Designing a nanobody against a Knr4/Smi1-like protein from Clostridium kluyveri

The nanobody covers a mixed surface on its target, a Knr4/Smi1-like domain-containing protein from Clostridium kluyveri. Helices, strands and loops there present aliphatic and aromatic side chains among lysines and acidic residues. All structures and outcomes below are computed rather than measured, so they are plausible but untested.

Target sequence: MNVERELGVKLPDSYKEFLKNYNGARIFDYDGLDGFIILGTKDIPKVNKFAKATFEDDWLESIIIFAKYIGESNYLGFDGSKDESEYAVIDCFFEELPEDWSQIAINFDDFLEKVVEQQGKKFWLS

Starting nanobody: QVQLVESGGGSVQAGGSLRLSCVASGDIDRIAFMGWFRQAPGKEREGVAALDNLGTEIYYADSVKGRFTVSLDNAKNTVYLQMNSLKPEDTALYYCAATKLLISGPLDPGRYGYWGQGTQVTVSA

Co-folded model of the target and the binder:
């Protein structure tokens, strides 16, 4: 997968499977109030470059931003620090440092299930 | 530092079209949003259109929805404003702007720290 080579990391298997069927998606869109954007392969390198430039030496190379919560322009990422086939999903709250970002789902499938169950609303506490 | 250079302004009759371009240079990897703003003589600067750095979140002022389209060419670090069905009330100095802040109101000029010099658009009846 070309995006994995650009990033120098492996993506979780479930997200790669998603990308084969939906090269990005908007999931619930309430005119900017709630909803999520799952990023496609074209956008992943740019957003991770933006995050790395923003945090500089505080950036953790194991983090892969893959989504946005629209309501607060908040990013979501994978915690790739464990060399496994699936990664926890973390709240990439830019007002905190990457080392303090909290897990909000145990993997990509769990994240999607929570998004659907809450109909695109923010389901975690910052 | 971020430098922004607008081009494409001019004079056109009502119903016409113009395409504005804004080339960004400098510390562009930190840009979170870019947008177009305008100021008519004697009026406050107002937001016209804006988009995030991925082109995935796009915002328009109600007065231009359906007539104007903002877009991003990442390879050229260029934001465009396609202006169709122009009206005399669209006459203004148009500015390109950028911010490094993640913001919820991307059409608020007070949220932007980097500005171009502006390009004049004049629409005659």
């Amino acid at each position: 997968m070309n995006v994995e080579r650009e990033l120098g990391v492996k993506l979780p298997d479930s997200y790669k499977e998603f990308l084969k069927n939906y090269n990005g998606a908007r999931i619930f869109d309430y005119d900017g109030l709630d909803g999520f954007i799952i990023l496609g392969t074209k956008d992943i390198p740019k957003v991770n470059k933006f995050a790395k430039a923003t945090f500089e030496d505080d950036w953790l190379e194991s983090i892969i931003i893959f989504a946005k919560y629209i309501g607060e322009s908040n990013y979501l990422g994978f915690d790739g620090s464990k060399d496994e086939s699936e990664y926890a999903v973390i709240d990439c709250f830019f007002e905190e440092l990457p080392e303090d970002w909290s897990q909000i789902a145990i993997n990509f499938d769990d994240f999607l299930e929570k998004v659907v169950e809450q109909q695109g609303k923010k389901f975690w506490l910052s | 530092q971020v430098q922004l250079v607008e081009s494409g302004g001019g004079s056109v009759q009502a119903g016409g079209s113009l395409r504005l371009s804004c080339v960004a240079s400098g510390d562009i990897d930190r840009i979170a949003f870019m947008g177009w703003f305008r100021q008519a003589p004697g009026k406050e600067r107002e937001g016209v259109a804006a988009l995030d750095n991925l082109g995935t979140e796009i915002y328009y002022a109600d007065s231009v929805k359906g007539r104007f389209t903002v877009s991003l060419d990442n390879a050229k670090n260029t934001v465009y404003l396609q202006m169709n069905s122009l009206k005399p009330e669209d006459t203004a100095l148009y500015y390109c702007a950028a911010t490094k802040l993640l913001i919820s109101g991307p059409l608020d000029p007070g949220r932007y720290g980097y500005w171009g010099q502006g390009t004049q658009v004049t629409v005659s009846a």

Numbering is sequential along each chain, not by an antibody scheme. Every change is in the binder, whose recognition loops are CDR1, CDR2 and CDR3. Each trial starts from the running best and is compared with it.

Trial 1. The changes are L to I at position 54 and E to Y at position 57, both in CDR2. Leucine packs against target L39, D43, K46 and V47; glutamate forms a salt bridge with target K68. Might this variant be expected to bind more poorly? Prediction: Yes, poorer binding is expected, and the starting design stays. Isoleucine misses target L39, tyrosine only grazes K68, and binder N53 loses its backbone hydrogen bond to target K46. Losing the charge pair may matter, but neither change is isolated.

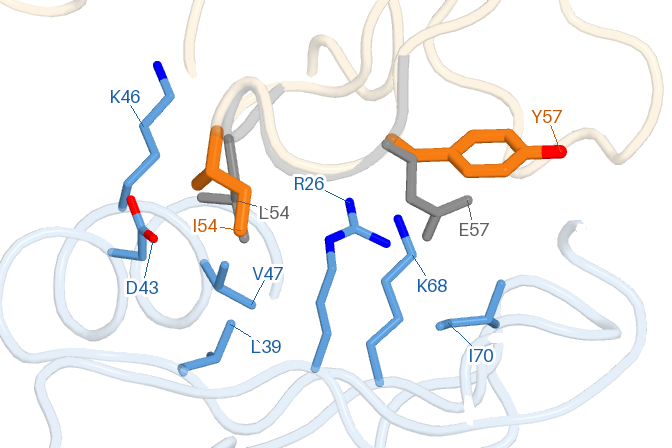
L to I at position 54 and E to Y at position 57 near target L39, K46 and K68, with old side chains gray, new ones orange and target residues blue. Each close-up shows one of several predicted models, with close polar atoms joined by dashes; the discussion ignores those that don't recur across predictions.

Trial 2. Binder N53 makes a backbone hydrogen bond to target K46, and L102 in CDR3 lies against target F50, Y75 and F94. Should I expect N to R at position 53 plus L to M at position 102 to leave binding intact, or change it? Prediction: Change it, much for the worse. No reliable bound arrangement emerges. Arginine may fit poorly beside target K46, though either change could be responsible.

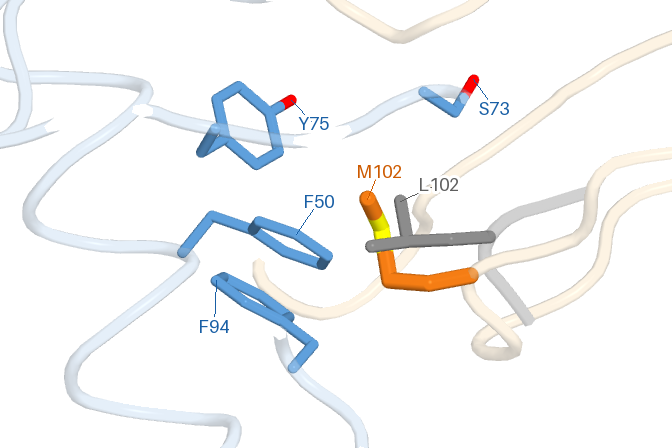
L to M at position 102, with target F50, S73, Y75 and F94.

Trial 3. K100 in CDR3 has no consistent contact with the target. How would you characterise the effect of K to L at position 100? Prediction: Favourable: binding should improve, and this becomes the running best. Leucine makes no consistent contact either, so direct contacts do not explain the gain.

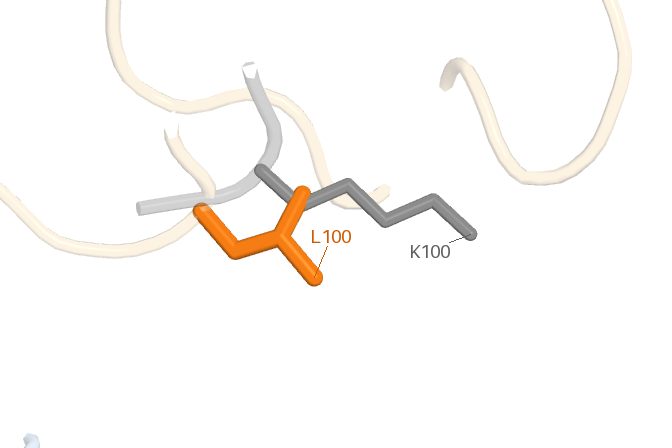
K to L at position 100, with no target residue near enough to draw.

Trial 4. A32 in CDR1 rests against target F50, which binder N53 now only brushes. How is binding affected by A to W at position 32 with N to H at position 53? Prediction: Very negatively. Yet tryptophan contacts target F50, S73, Y75 and F94, while histidine packs against V47 and F50 and hydrogen-bonds to Y75, with a backbone bond to K46. The added bulk may crowd the interface despite these contacts.

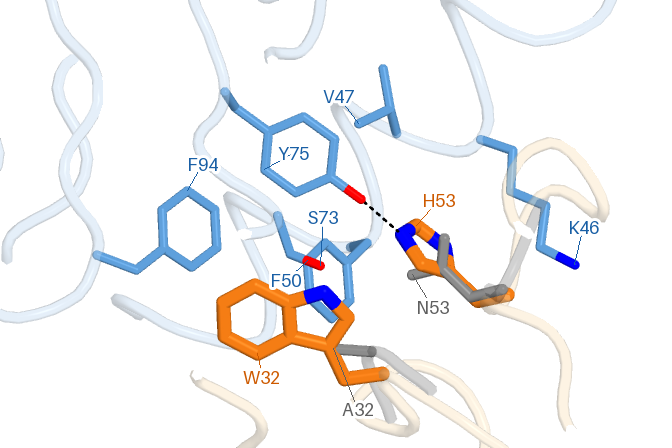
A to W at position 32 and N to H at position 53, with target K46, F50, Y75 and F94.

Trial 5. T56 in CDR2 makes a backbone hydrogen bond to target R26. Does T to S at position 56 do anything to binding at all? Prediction: Not really; it looks neutral, and the running best keeps threonine. Serine preserves the bond, which presumably does not need threonine's methyl group.

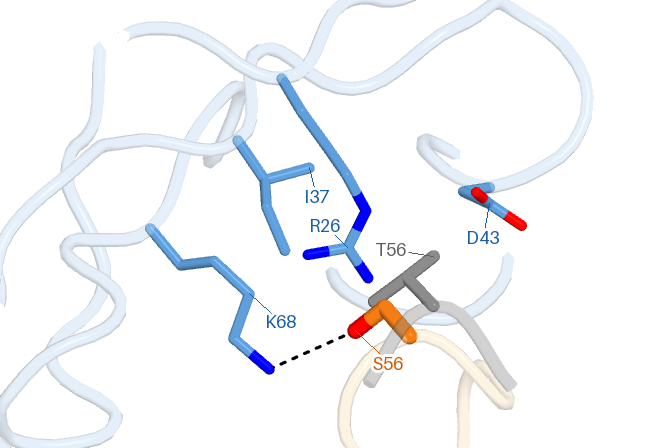
T to S at position 56, with target R26 and I37.

Trial 6. The changes are D to G at position 52, N to V at position 53 and L to F at position 54, all in CDR2. Aspartate pairs with target K68, asparagine grazes F50, and leucine contacts L39, D43, K46 and V47. Might this variant be expected to bind more poorly? Prediction: Yes, it should bind less well. Glycine makes no lasting contact. Valine meets target K46, V47 and F50, phenylalanine trades K46 for I37, K68 and Y75, and binder I103 gains a backbone hydrogen bond to target S73. The extra packing may not repay the lost salt bridge.

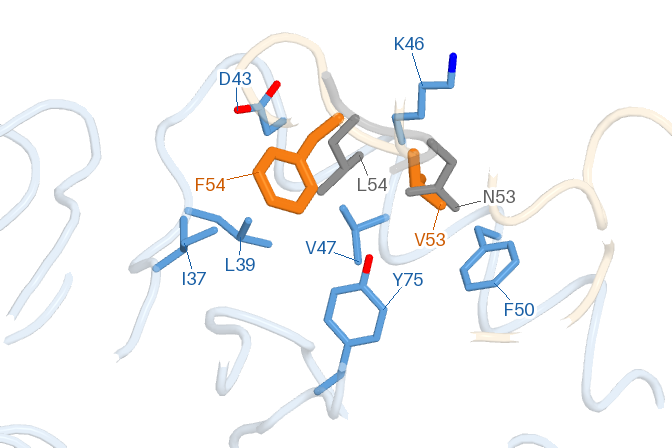
L to F at position 54 and N to V at position 53, with target I37, V47, F50 and Y75.

Trial 7. Binder E57 lies against target I37 and K68, forming a salt bridge with the lysine. Should I expect E to D at position 57 to leave binding intact, or change it? Prediction: Change it, for the worse. Aspartate keeps the bridge and the target I37 contact and hydrogen-bonds to the backbone of target G71. However, it stops packing against K68, and binder L54 loses target L39. The shorter side chain probably shifts the loop.

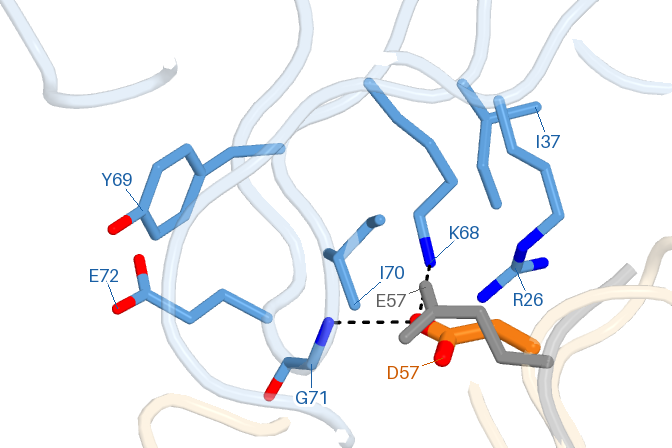
E to D at position 57, with target I37, K68 and G71.

Trial 8. I31 in CDR1 only skims target F50. How would you characterise the effect of I to N at position 31? Prediction: Strongly unfavourable: binding should suffer greatly. The binder cannot be placed with confidence. So slight a contact hardly explains this; isoleucine may instead support the loop's shape in a way that polar asparagine cannot.

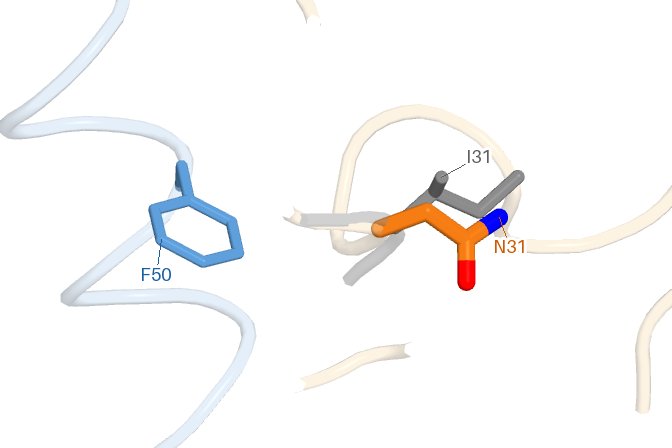
I to N at position 31, overlaid on the earlier design's pose beside target F50.

Trial 9. Binder L54 contacts target L39, D43, K46 and V47, while binder L102 now just brushes target S73. How is binding affected by L to I at position 54 with L to P at position 102? Prediction: Positively, and both changes join the running best. Isoleucine keeps all but target L39, proline nestles against target S73, Y75 and F94, and binder T56 gains packing with target I37. Proline may steady CDR3 against the aromatic rings, though its contribution is not isolated.

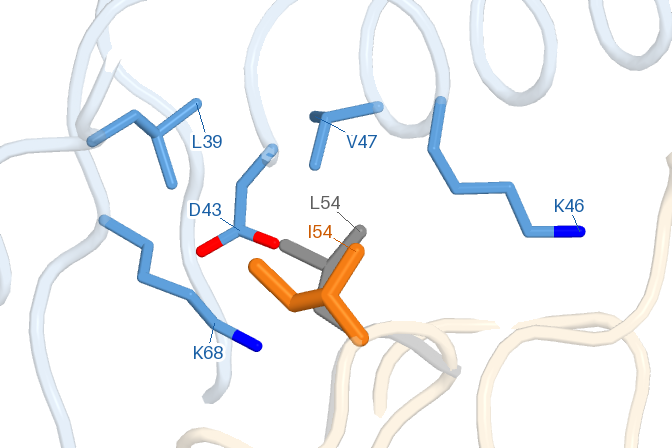
L to I at position 54, with target L39, D43, K46 and V47.

Trial 10. R30 in CDR1 rests on target A53 and forms a salt bridge with target E56. Does R to Y at position 30 do anything to binding at all? Prediction: Yes, it should weaken it greatly. Tyrosine contacts target A53 and T54 and hydrogen-bonds to E56. A rigid, neutral ring seems a poor substitute for a flexible, positive side chain near this acid.

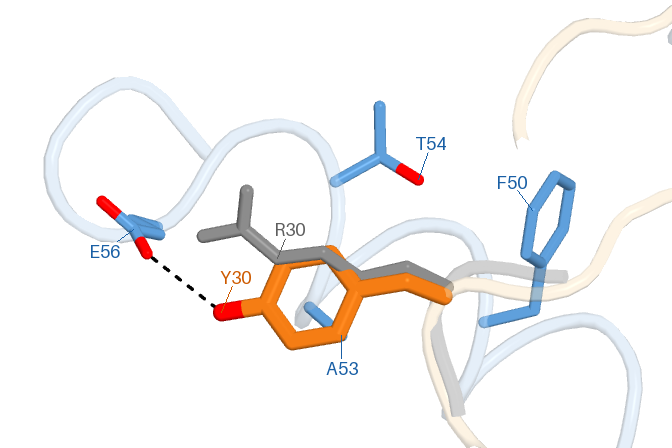
R to Y at position 30, with target A53, T54 and E56.

Trial 11. The changes are E to M at position 57 and P to W at position 102. Glutamate packs and pairs with target K68 and hydrogen-bonds to S73; proline contacts target S73, Y75 and F94. Might this variant be expected to bind more poorly? Prediction: Yes, far poorer binding is expected. Methionine touches only target I70. Tryptophan contacts target F50, K68, S73 and Y75 and hydrogen-bonds to the S73 backbone, while binder N53 regains its backbone bond to target K46. Losing the salt bridge and the F94 contact may outweigh these gains.

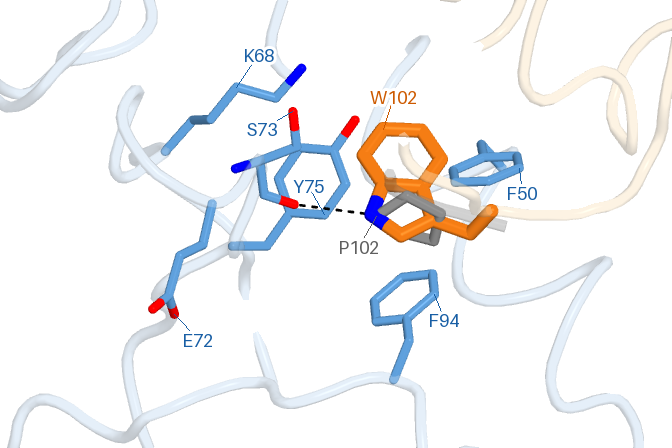
P to W at position 102, with target F50, K68, S73, Y75 and F94.

Trial 12. Binder T56 now packs against target I37 as well as making its backbone hydrogen bond to target R26. Should I expect T to S at position 56 to leave binding intact here, or change it? Prediction: Change it, for the better, so serine is carried forward. The same contacts persist, leaving the gain unexplained. Since this change is neutral in trial 5, its value may depend on the surrounding design.

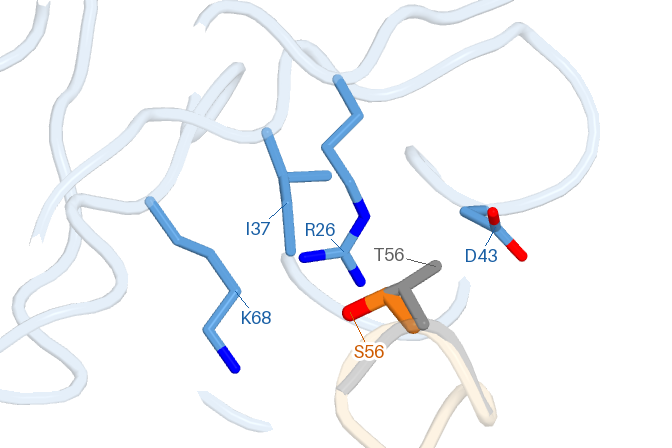
T to S at position 56, with target R26, I37, D43 and K68.

Trial 13. Binder R30 contacts target A53 and pairs with E56. Binder N53 lightly touches target K46, V47, F50 and Y75, and Y59 in CDR2 grazes target G32 and I70. How would you characterise the combined effect of R to P at position 30, N to D at position 53 and Y to R at position 59? Prediction: Strongly unfavourable: binding should fall sharply. No dependable complex emerges. Proline removes a charge partner and may distort CDR1, but the changes cannot be separated.

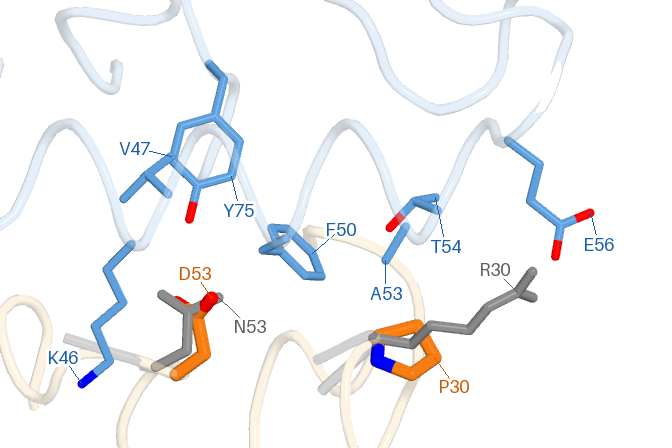
N to D at position 53 and R to P at position 30, with target K46, F50, A53 and E56.

Trial 14. Binder N53 makes only glancing contact with target K46, V47, F50 and Y75. How is binding affected by N to V at position 53 alone? Prediction: Very negatively. The binder's placement becomes uncertain, which those faint contacts do not explain. Asparagine may support the CDR2 turn; valine does find a place in trial 6, but with different neighbours.

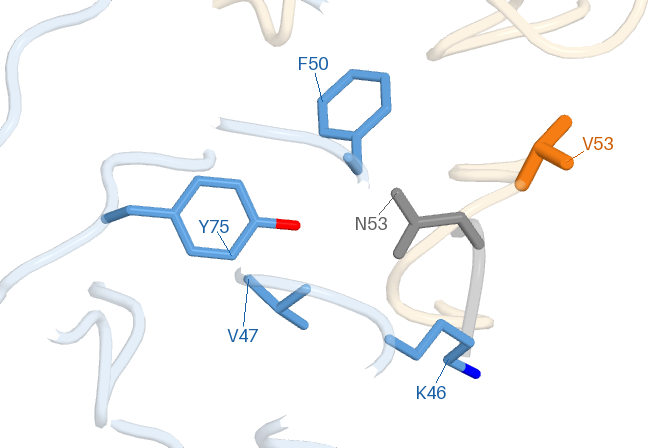
N to V at position 53, with target K46, V47, F50 and Y75.

Trial 15. Binder D52 forms a salt bridge with target K68. Does D to Y at position 52 do anything to binding at all? Prediction: Yes, it should weaken it severely. The variant has no convincing bound position. A large neutral ring cannot replace the charge pair and probably crowds the site.

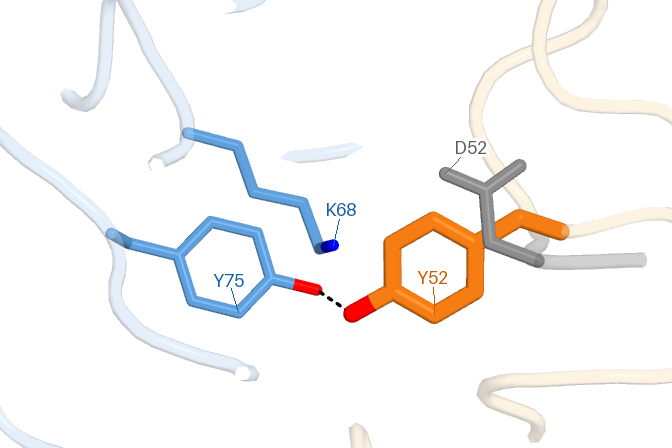
D to Y at position 52, with target K68 and Y75.

Trial 16. The changes are F to W at position 33 in CDR1, with G to E at position 105 and D to N at position 108 in CDR3. Phenylalanine brushes target S73; the others have no stable target contact. Might this variant be expected to bind more poorly? Prediction: No; it should bind better, and all three changes are kept. Tryptophan hydrogen-bonds to target S73, binder E57 gains packing with target I37, and positions 105 and 108 still lack stable contacts. Tryptophan's ring NH, a donor that phenylalanine lacks, may help, but it is not tested alone.

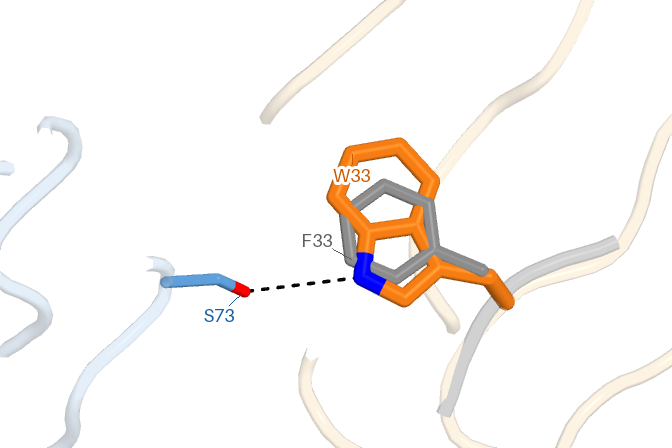
F to W at position 33, with target S73.

Trial 17. The changes are D to W at position 52, N to W at position 53 and P to L at position 102. Aspartate pairs with target K68, asparagine skims K46, V47, F50 and Y75, and proline sits against S73, Y75 and F94. Should I expect binding to stay intact, or change? Prediction: It should change, much for the worse. No trustworthy arrangement is found. Adjacent tryptophans plausibly overfill the site while removing a salt bridge, and leucine may also contribute.

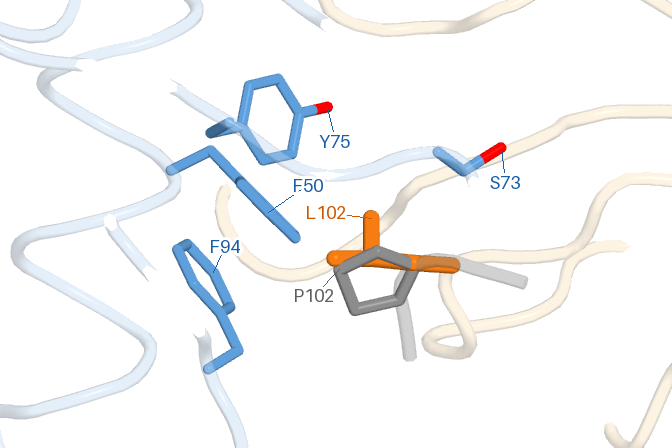
P to L at position 102, with target F50, S73, Y75 and F94.

Trial 18. Binder A32 sits against target F50. How would you characterise the effect of A to L at position 32? Prediction: Strongly unfavourable: binding should suffer badly. Leucine reaches target F50 and Y75, and binder E57 gains a hydrogen bond to the target G71 backbone, but binder P102 loses target Y75 and F94. The larger side chain probably displaces CDR3, consistent with crowding in trial 4.

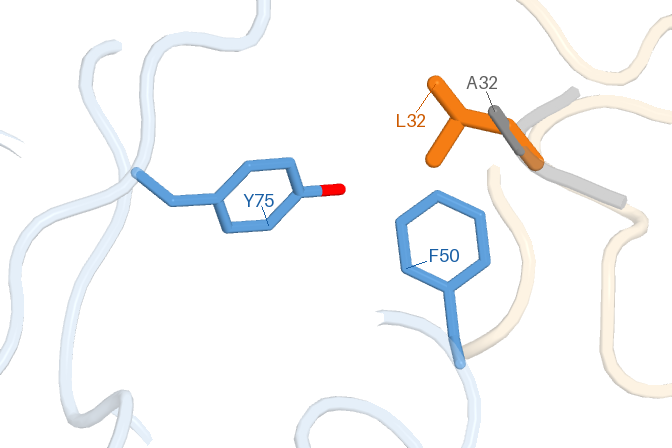
A to L at position 32, with target F50 and Y75.

The best design overall comes from trial 16. It is predicted to bind far better than the start, and its interface is modelled with confidence. It carries the new binder residues W33, I54, S56, L100, P102, E105 and N108.

Final nanobody: QVQLVESGGGSVQAGGSLRLSCVASGDIDRIAWMGWFRQAPGKEREGVAALDNIGSEIYYADSVKGRFTVSLDNAKNTVYLQMNSLKPEDTALYYCAATLLPISEPLNPGRYGYWGQGTQVTVSA

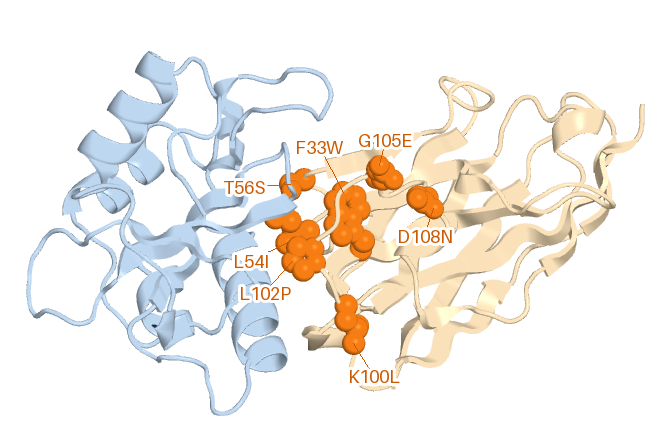
The whole final complex, with the target pale blue, the binder pale orange and side chains that differ from the start as orange spheres.

What does this target want from a binder? The predictions favour matched charges. Binder D52 and E57 both pair with target K68, and glutamate is preferred to aspartate at position 57. Binder D29, never varied, pairs with target K49. Arginine is favoured at position 30, against target A53, although its salt bridge to target E56 is absent from the final model.

Against target F50, Y75 and F94, the predictions favour compact side chains: alanine at position 32 and proline at position 102, the latter gained together with an aliphatic isoleucine at position 54 that covers target D43, K46 and V47. A small serine at position 56 suits target R26 and I37, while binder W33 and the backbone of I103 hydrogen-bond to target S73. Leucine is favoured over lysine at position 100, for no evident contact reason.

The predictions argue against removing the acids around target K68, enlarging position 32, or replacing binder I31 and N53 merely because they touch the target so lightly. On this surface, added contacts often come with weaker predicted binding.